# Fitting a nanobody to glutaredoxin

A loop tryptophan sits at the heart of this site on glutaredoxin, offering a broad aromatic surface with acidic side chains nearby. The binder is a nanobody, whose recognition loops are CDR1, CDR2 and CDR3. All structures and outcomes here are model predictions, and none comes from an experiment.

Target sequence: MDSLLKQRIDALIMSSPVFVFMKGTKIMPQCGFSNNVIQIFNALNIPFETFDVLSDMEIRQGIKDYSEWPTIPQVYVNGEFIGGSDIIIEMYHSGELRDKLTSALAS

Starting nanobody: EVQLVESGGGLVQPGGSLRLSCAASGFTFSNYWMSWVRQAPGKGLEWVATISYDSKKIYYVDSVKGRFTISRDNAKKSLYLQMNSLRAEDTAVYYCARNRPGTRYPPSPEGFSHRGQGTLVTVSS

Folding the sequences together gives this model.
């Protein structure tokens, strides 16, 4: 992976305790998987930041190599990749997501 | 709803071969790294092999390297383990496991989110 691209991705991920690479924006998600993640985070009433990968093809491909995960969305908590839509849904239903996010946002 | 069902175990003589299969359902199989783990009688879980979502990264425990081949078919949502030159110490229950995102080689037991019920492989003369 190109080192400048990695630095860009690192900076995005670390810009917020909870960061999401998605298709579209928070206001206008462009796929159902991205929308599901946004709806869950909204339901939990937590702050998060997003990046619309449709706006940057280099980031879109780079984030797949960065995480070794082939699909969007991708969710990062305090720099840790925790999964995509499937994982977020599973963690939400188990209560793990609330615990992880509460811990991450405590400061 | 996540299901992993192993098959293909049985009794085989030393030097023999078996092919294990794992049918996956209830999740997007093509997103996940997958592994085989095994448990010999009276012992803990041992990691055997891991394959990336696209089959481009493959890792084995040293004791099976050159004898076992992990593979997958994303269209069939299936994981495989071809076991050749089997030895008595390969006797174990073999489990198909779904790796957590970010799990590294070699994965710890906490690195799997789900595991099947297993299939018994017995290597005996």
């Amino acid at each position: 992976m190109d080192s400048l691209l990695k630095q860009r991705i690192d900076a995005l991920i670390m810009s917020s305790p909870v960061f999401v690479f998605m298709k579209g924006t928070k206001i206008m998600p462009q796929c159902g998987f991205s929308n599901n993640v946004i709806q869950i985070f909204n339901a939990l009433n937590i702050p998060f930041e997003t990046f619309d990968v449709l706006s940057d093809m280099e980031i879109r491909q780079g984030i797949k190599d960065y995480s070794e995960w082939p699909t969007i969305p991708q969710v990062y908590v305090n720099g840790e990749f925790i999964g995509g839509s499937d994982i977020i849904i599973e963690m939400y239903h188990s209560g793990e997501l609330r615990d992880k996010l509460t811990s991450a946002l405590a400061s | 709803e996540v299901q992993l069902v192993e098959s293909g175990g049985g009794l085989v003589q030393p030097g023999g071969s078996l092919r294990l299969s794992c049918a996956a359902s209830g999740f997007t199989f093509s997103n996940y790294w997958m592994s085989w783990v095994r448990q010999a009688p009276g012992k803990g879980l041992e990691w055997v092999a891991t394959i990336s979502y696209d089959s481009k990264k493959i890792y084995y425990v040293d004791s099976v390297k050159g004898r076992f081949t992990i593979s997958r078919d994303n269209a069939k949502k299936s994981l495989y383990l071809q076991m050749n030159s089997l030895r008595a110490e390969d006797t174990a229950v073999y489990y198909c496991a779904r790796n957590r995102p970010g799990t590294r080689y070699p994965p710890s037991p906490e690195g799997f989110s789900h595991r099947g019920q297993g299939t018994l492989v017995t290597v005996s003369s």

Residues are numbered sequentially along each chain, without an antibody numbering scheme, which makes that tryptophan the target's Trp69. Substitutions are always in the binder, and each trial is compared with the parent, the best design so far.

## The target's loop and strand

Problem: In trial 1, what happens when p.Trp33Tyr in CDR1 is paired with p.Tyr53Phe in CDR2?

Solution: The modelled interaction gets much weaker. The parent's Trp33 lies against target Glu68 and hydrogen-bonds to its backbone, while binder Tyr53 touches target Glu68 and Pro70. The variant cannot be placed reliably, which suggests that simply keeping both positions aromatic is not enough.

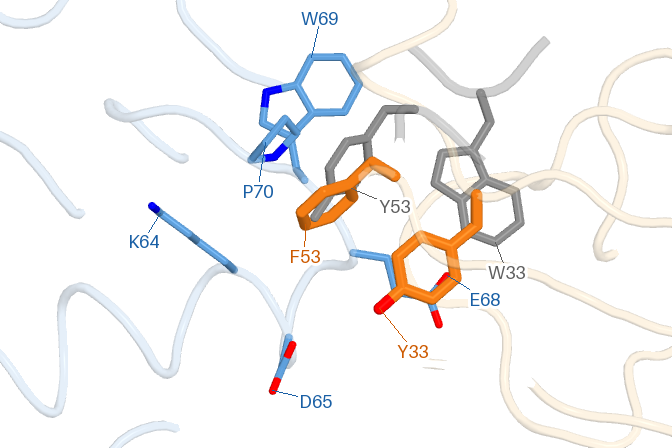
Substitutions p.Trp33Tyr and p.Tyr53Phe near target Glu68, Trp69 and Pro70, with old side chains gray, new ones orange and target residues blue. These views use one predicted model apiece and draw its polar contacts as dashes; the text follows the consensus of the predictions, so the two can differ.

Problem: How does p.Pro101Tyr, in CDR3, fare in trial 2?

Solution: It is computed to be strongly unfavorable. Binder Pro101 nestles against the target's Trp69, strand residues Phe81, Ile82 and Gly83, and helix residue Ile87. With tyrosine, no dependable binding arrangement emerges. The larger ring may not fit, or the loop may need proline's rigidity.

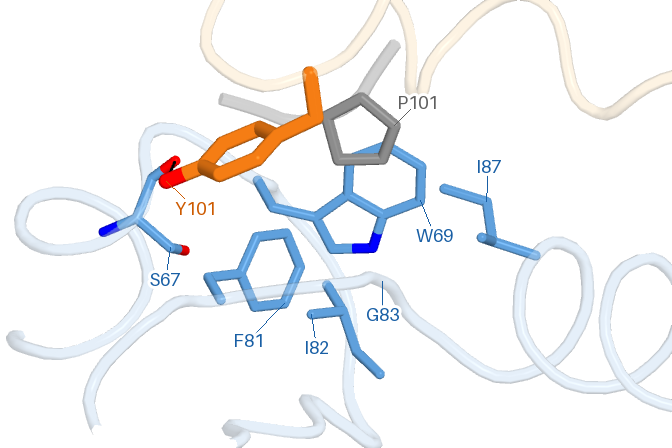
Substitution p.Pro101Tyr beside target Trp69, Phe81, Ile82 and Gly83.

Problem: Trial 3 combines p.Trp33Tyr with p.Tyr53Arg. What follows?

Solution: The modelled interaction becomes far weaker. Arginine could in principle pair with target Glu68, but both rings that rested on that residue have changed, and the binder's placement is uncertain. The substitution shared with trial 1 is a suspect, though neither trial isolates it.

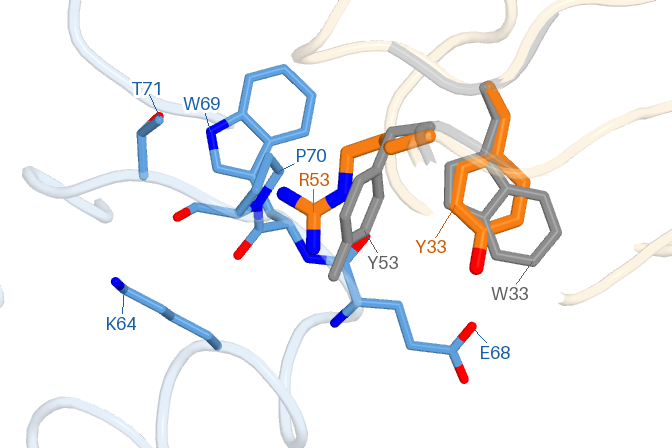
Substitutions p.Trp33Tyr and p.Tyr53Arg, laid onto the parent's pose near target Glu68 and Pro70.

## CDR1 between loop and helix

Problem: What does p.Tyr32Leu, in CDR1, do in trial 4?

Solution: It is computed to be favorable, and the variant becomes the parent. Tyrosine touched target Trp69 and Ile87, whereas leucine keeps only Trp69. Elsewhere, the backbone of binder Thr28 gains a hydrogen bond to target Asp86, and binder Arg100 gains a salt bridge to target Glu80. The benefit may come from the loops settling differently.

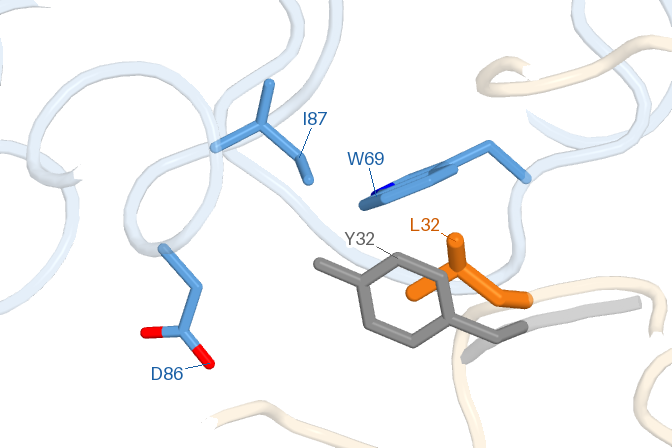
Substitution p.Tyr32Leu with target Trp69, Asp86 and Ile87.

Problem: Trial 5 changes neighbors in CDR1, with p.Asn31Asp and p.Leu32Trp. Which way does the prediction move?

Solution: The modelled interaction gets stronger, and both substitutions are carried forward. Binder Trp32 reaches target Ile87 as well as Trp69 and hydrogen-bonds to target Asp86, something leucine's side chain cannot do. Binder Asp31 keeps asparagine's contacts with target Trp69 and Pro70 and its hydrogen bond to Thr71, adding packing there. Together these gains seem to outweigh placing a negative charge near target Asp86 and losing binder Arg100's salt bridge.

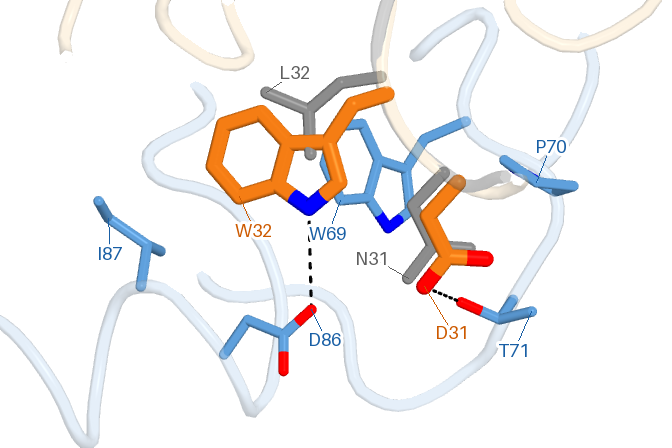
Substitutions p.Asn31Asp and p.Leu32Trp among target Trp69, Thr71, Asp86 and Ile87.

Problem: What comes of p.Thr28Asn with p.Asp31Ala, both in CDR1, in trial 6?

Solution: The pair is computed to be highly unfavorable. In the parent, Thr28 hydrogen-bonds to target Asp86, and Asp31 to target Thr71. Alanine removes the like charge but has no side chain capable of hydrogen bonding. That may matter, although the predicted complex is too uncertain to show it.

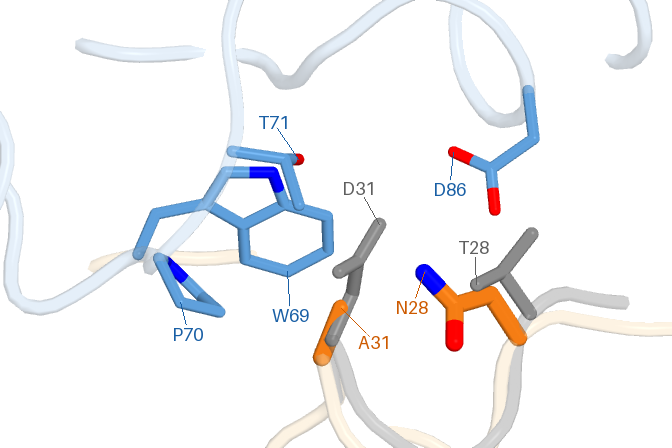
Substitutions p.Thr28Asn and p.Asp31Ala near target Thr71 and Asp86.

## Around the target's Glu68 and beyond

Problem: Trial 7 joins p.Asp31Asn to p.Lys57Ile in CDR2. How does it compare?

Solution: The modelled interaction is much weaker. Binder Asn31 retains the contacts with the target loop and avoids the like charge, while Ile57 gives up lysine's salt bridge to target Glu68 and finds no lasting partner. A hydrophobic group may suit this charged edge poorly, but the two effects cannot be separated.

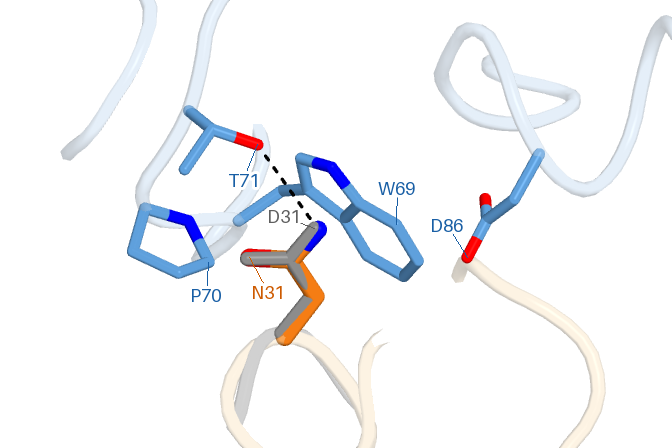
Substitution p.Asp31Asn with target Trp69, Pro70, Thr71 and Asp86.

Problem: What is the effect of p.Pro107Thr, in CDR3, in trial 8?

Solution: It is computed to be very unfavorable. Binder Pro107 has no consistent contact with the target, yet the threonine variant cannot be positioned with confidence. Contacts do not explain this result; proline may help shape CDR3.

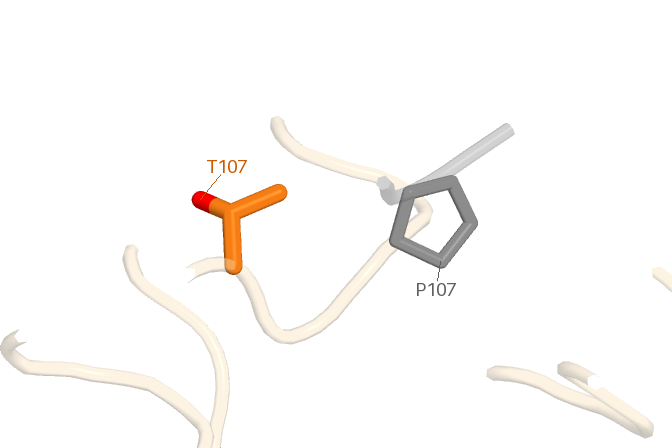
Substitution p.Pro107Thr, laid onto the parent's pose, with no target residue close enough to draw.

Problem: In trial 9, how do p.Trp33His and p.Lys57Arg fare together?

Solution: The modelled interaction gets weaker. Binder His33 keeps the hydrogen bond to the backbone of target Glu68 but loses tryptophan's packing. Binder Arg57 preserves the salt bridge to that glutamate and adds packing. Meanwhile, binder Arg104 loses its own bridge to Glu68 and a hydrogen bond to the backbone of target Ser67. Either the smaller ring or competition between the arginines could be responsible.

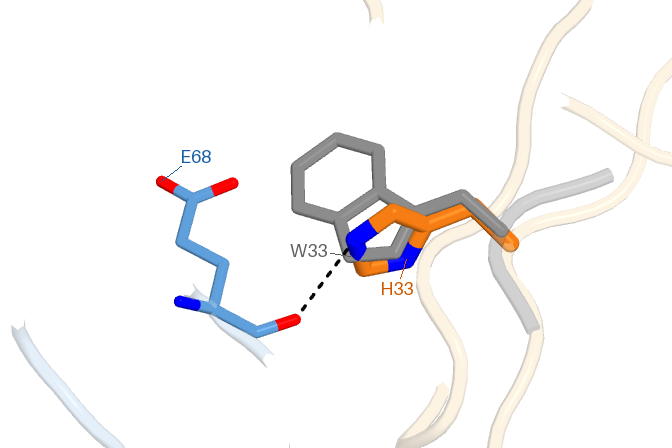
Substitution p.Trp33His beside target Glu68.

Problem: Trial 10 pairs p.Asp31Asn with p.Glu110Asp in CDR3. What results?

Solution: The combination is computed to be unfavorable. Binder Asn31 holds the same loop contacts as aspartate, and neither acid at binder position 110 steadily engages the target. However, binder Thr28 loses its hydrogen bonds to target Asp86. Together with trial 7, this hints that aspartate suits position 31 despite its charge.

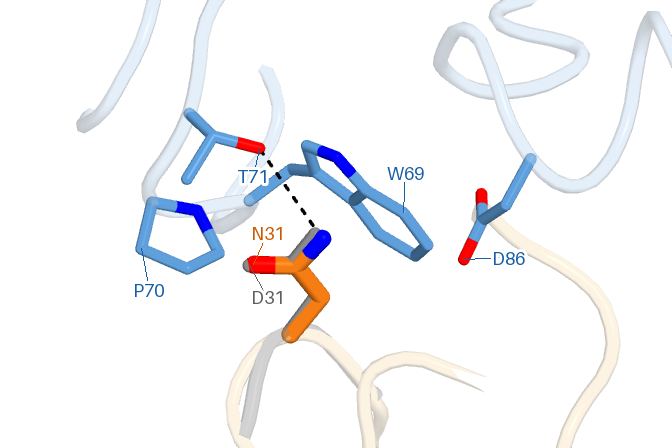
Substitution p.Asp31Asn near target Trp69, Thr71 and Asp86.

Problem: Where do p.Trp32Phe and p.Tyr53Asp take the design in trial 11?

Solution: The modelled interaction gets far weaker, and no trustworthy complex is predicted. Phenylalanine cannot supply binder Trp32's hydrogen bond to target Asp86. Aspartate replaces a ring resting on target Glu68 and Pro70 with a charge that the glutamate could repel. Either may contribute.

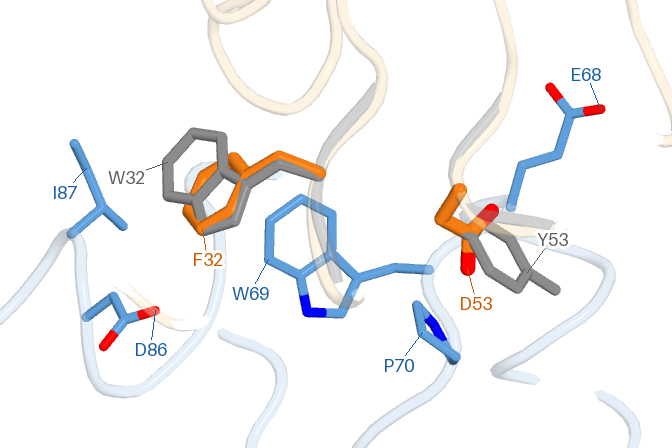
Substitutions p.Trp32Phe and p.Tyr53Asp, laid onto the parent's pose near target Glu68, Trp69 and Asp86.

Problem: What about trial 12, with p.Tyr53Trp in CDR2 and p.Arg98Val in CDR3?

Solution: These are computed to be strongly unfavorable together, leaving the binding geometry unresolved. Valine cannot reproduce binder Arg98's salt bridge to Glu90 on the target helix. Tryptophan may also be too bulky for tyrosine's place against target Glu68 and Pro70.

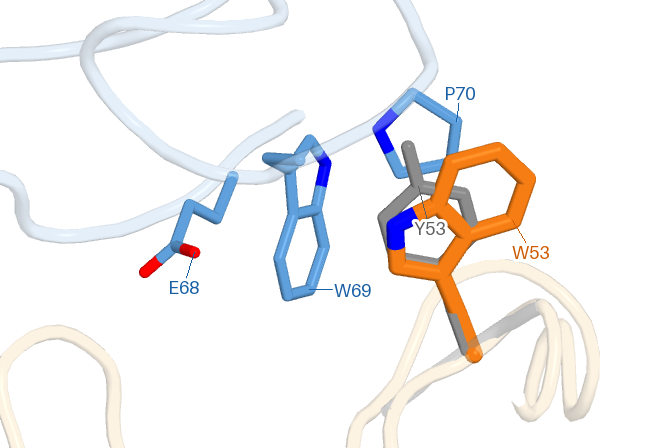
Substitution p.Tyr53Trp, laid onto the parent's pose beside target Glu68, Trp69 and Pro70.

Problem: Trial 13 makes p.Lys57Asn alone. What is the outcome?

Solution: The modelled interaction is essentially unchanged, and the parent stays. Asparagine loses the salt bridge to target Glu68 and forms no stable replacement, so that bridge appears dispensable. The drop in trial 7 therefore more likely reflects isoleucine itself, p.Asp31Asn, or their combination.

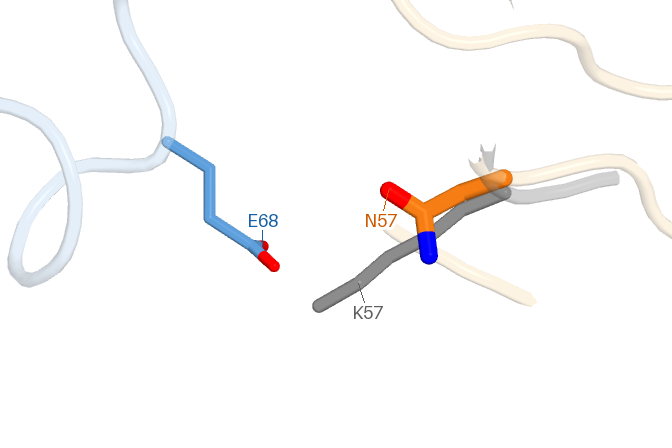
Substitution p.Lys57Asn beside target Glu68.

## The target's helices and neighboring strand

Problem: How does trial 14 turn out, with p.Thr28His in CDR1 and p.His114Asn in CDR3?

Solution: The pair is computed to be favorable, and both enter the parent. Binder His28 keeps threonine's backbone and side-chain hydrogen bonds to target Asp86 and also presses against target Phe33 and Asp86. Binder position 114 only grazes target Glu90, before and after. The histidine ring's added packing is the likelier explanation, though it is not tested alone.

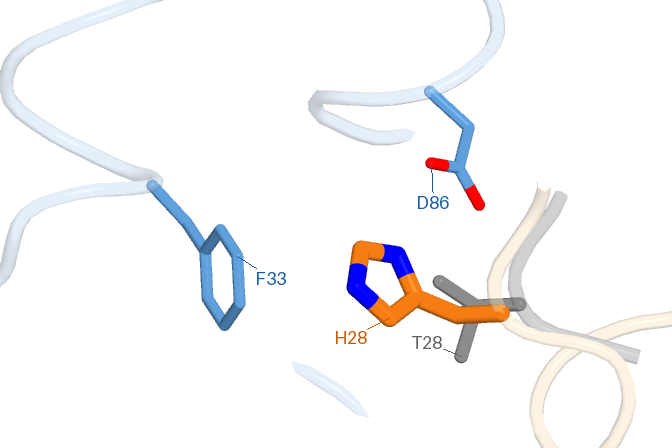
Substitution p.Thr28His with target Phe33 and Asp86.

Problem: In trial 15, what does p.Pro101Met do in CDR3?

Solution: It makes the modelled interaction much weaker. The parent's proline sits against target Trp69, Phe81, Ile82 and Gly83, whereas the methionine variant finds no convincing placement. A flexible hydrophobic chain apparently cannot stand in for the compact ring.

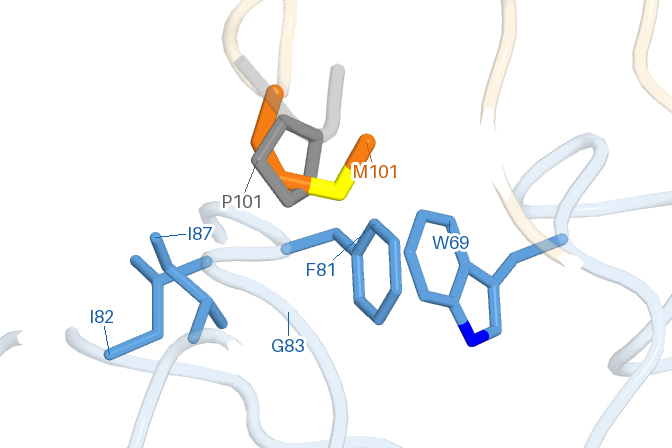
Substitution p.Pro101Met near target Trp69, Phe81, Ile82 and Gly83.

Problem: Trial 16 combines p.Phe27Leu in CDR1 with p.Pro101Leu. What is predicted?

Solution: The change is computed to be highly unfavorable, with the binder's position left in doubt. The parent's Phe27 only brushes target Asp86 and Glu90, though it might support CDR1. Losing proline's fit against target Trp69 and the strand is a plausible cause, given trials 2 and 15.

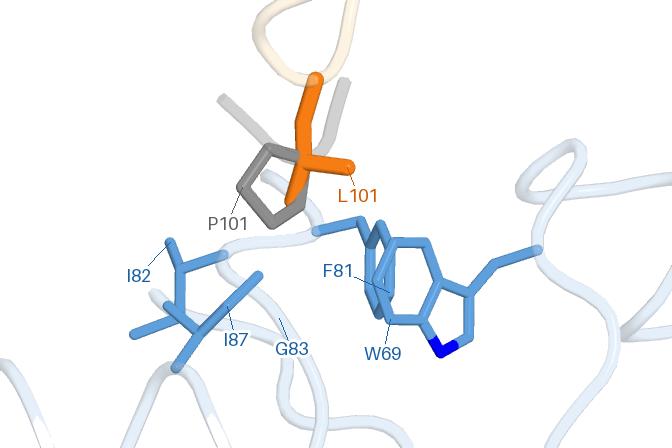
Substitution p.Pro101Leu with target Trp69, Phe81, Gly83 and Ile87.

## The whole interface

The best design comes from trial 14 and carries p.Thr28His, p.Asn31Asp, p.Tyr32Trp and p.His114Asn relative to the start. Its modelled interaction is far stronger than the starting nanobody's, and its interface is predicted with moderate confidence.

Final nanobody: EVQLVESGGGLVQPGGSLRLSCAASGFHFSDWWMSWVRQAPGKGLEWVATISYDSKKIYYVDSVKGRFTISRDNAKKSLYLQMNSLRAEDTAVYYCARNRPGTRYPPSPEGFSNRGQGTLVTVSS

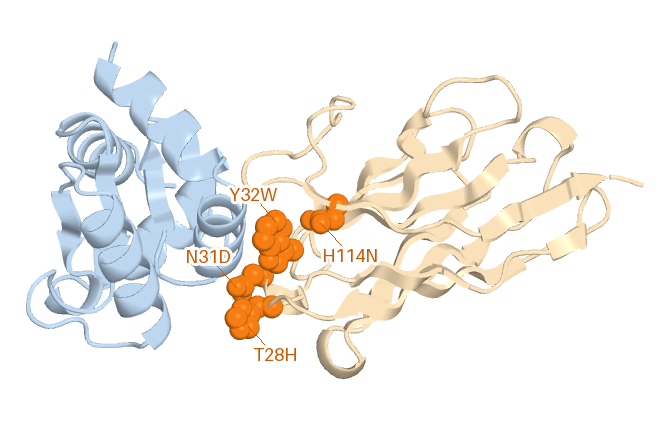
The final complex, with the target pale blue, the binder pale orange and side chains that differ from the start as orange spheres.

The predictions favor a binder that surrounds target Trp69 with a compact proline at position 101, a hydrogen-bonding tryptophan at 32 and an aspartate at 31 that also reaches target Thr71. Along the helices, they favor a polar ring at binder position 28, against target Phe33 and Asp86, with binder Arg98 retained opposite target Glu90. At target Glu68, the preferred design keeps binder Trp33 and Tyr53 for packing and Arg104 for a salt bridge, while position 57 accepts lysine or asparagine.

The clearest changes to avoid are replacing binder Pro101 with a larger side chain and exchanging Pro107 for threonine. Paired substitutions also argue, less directly, against smaller rings at binder position 33, replacements for Tyr53 or Asp31, and hydrophobic residues at 57 or 98.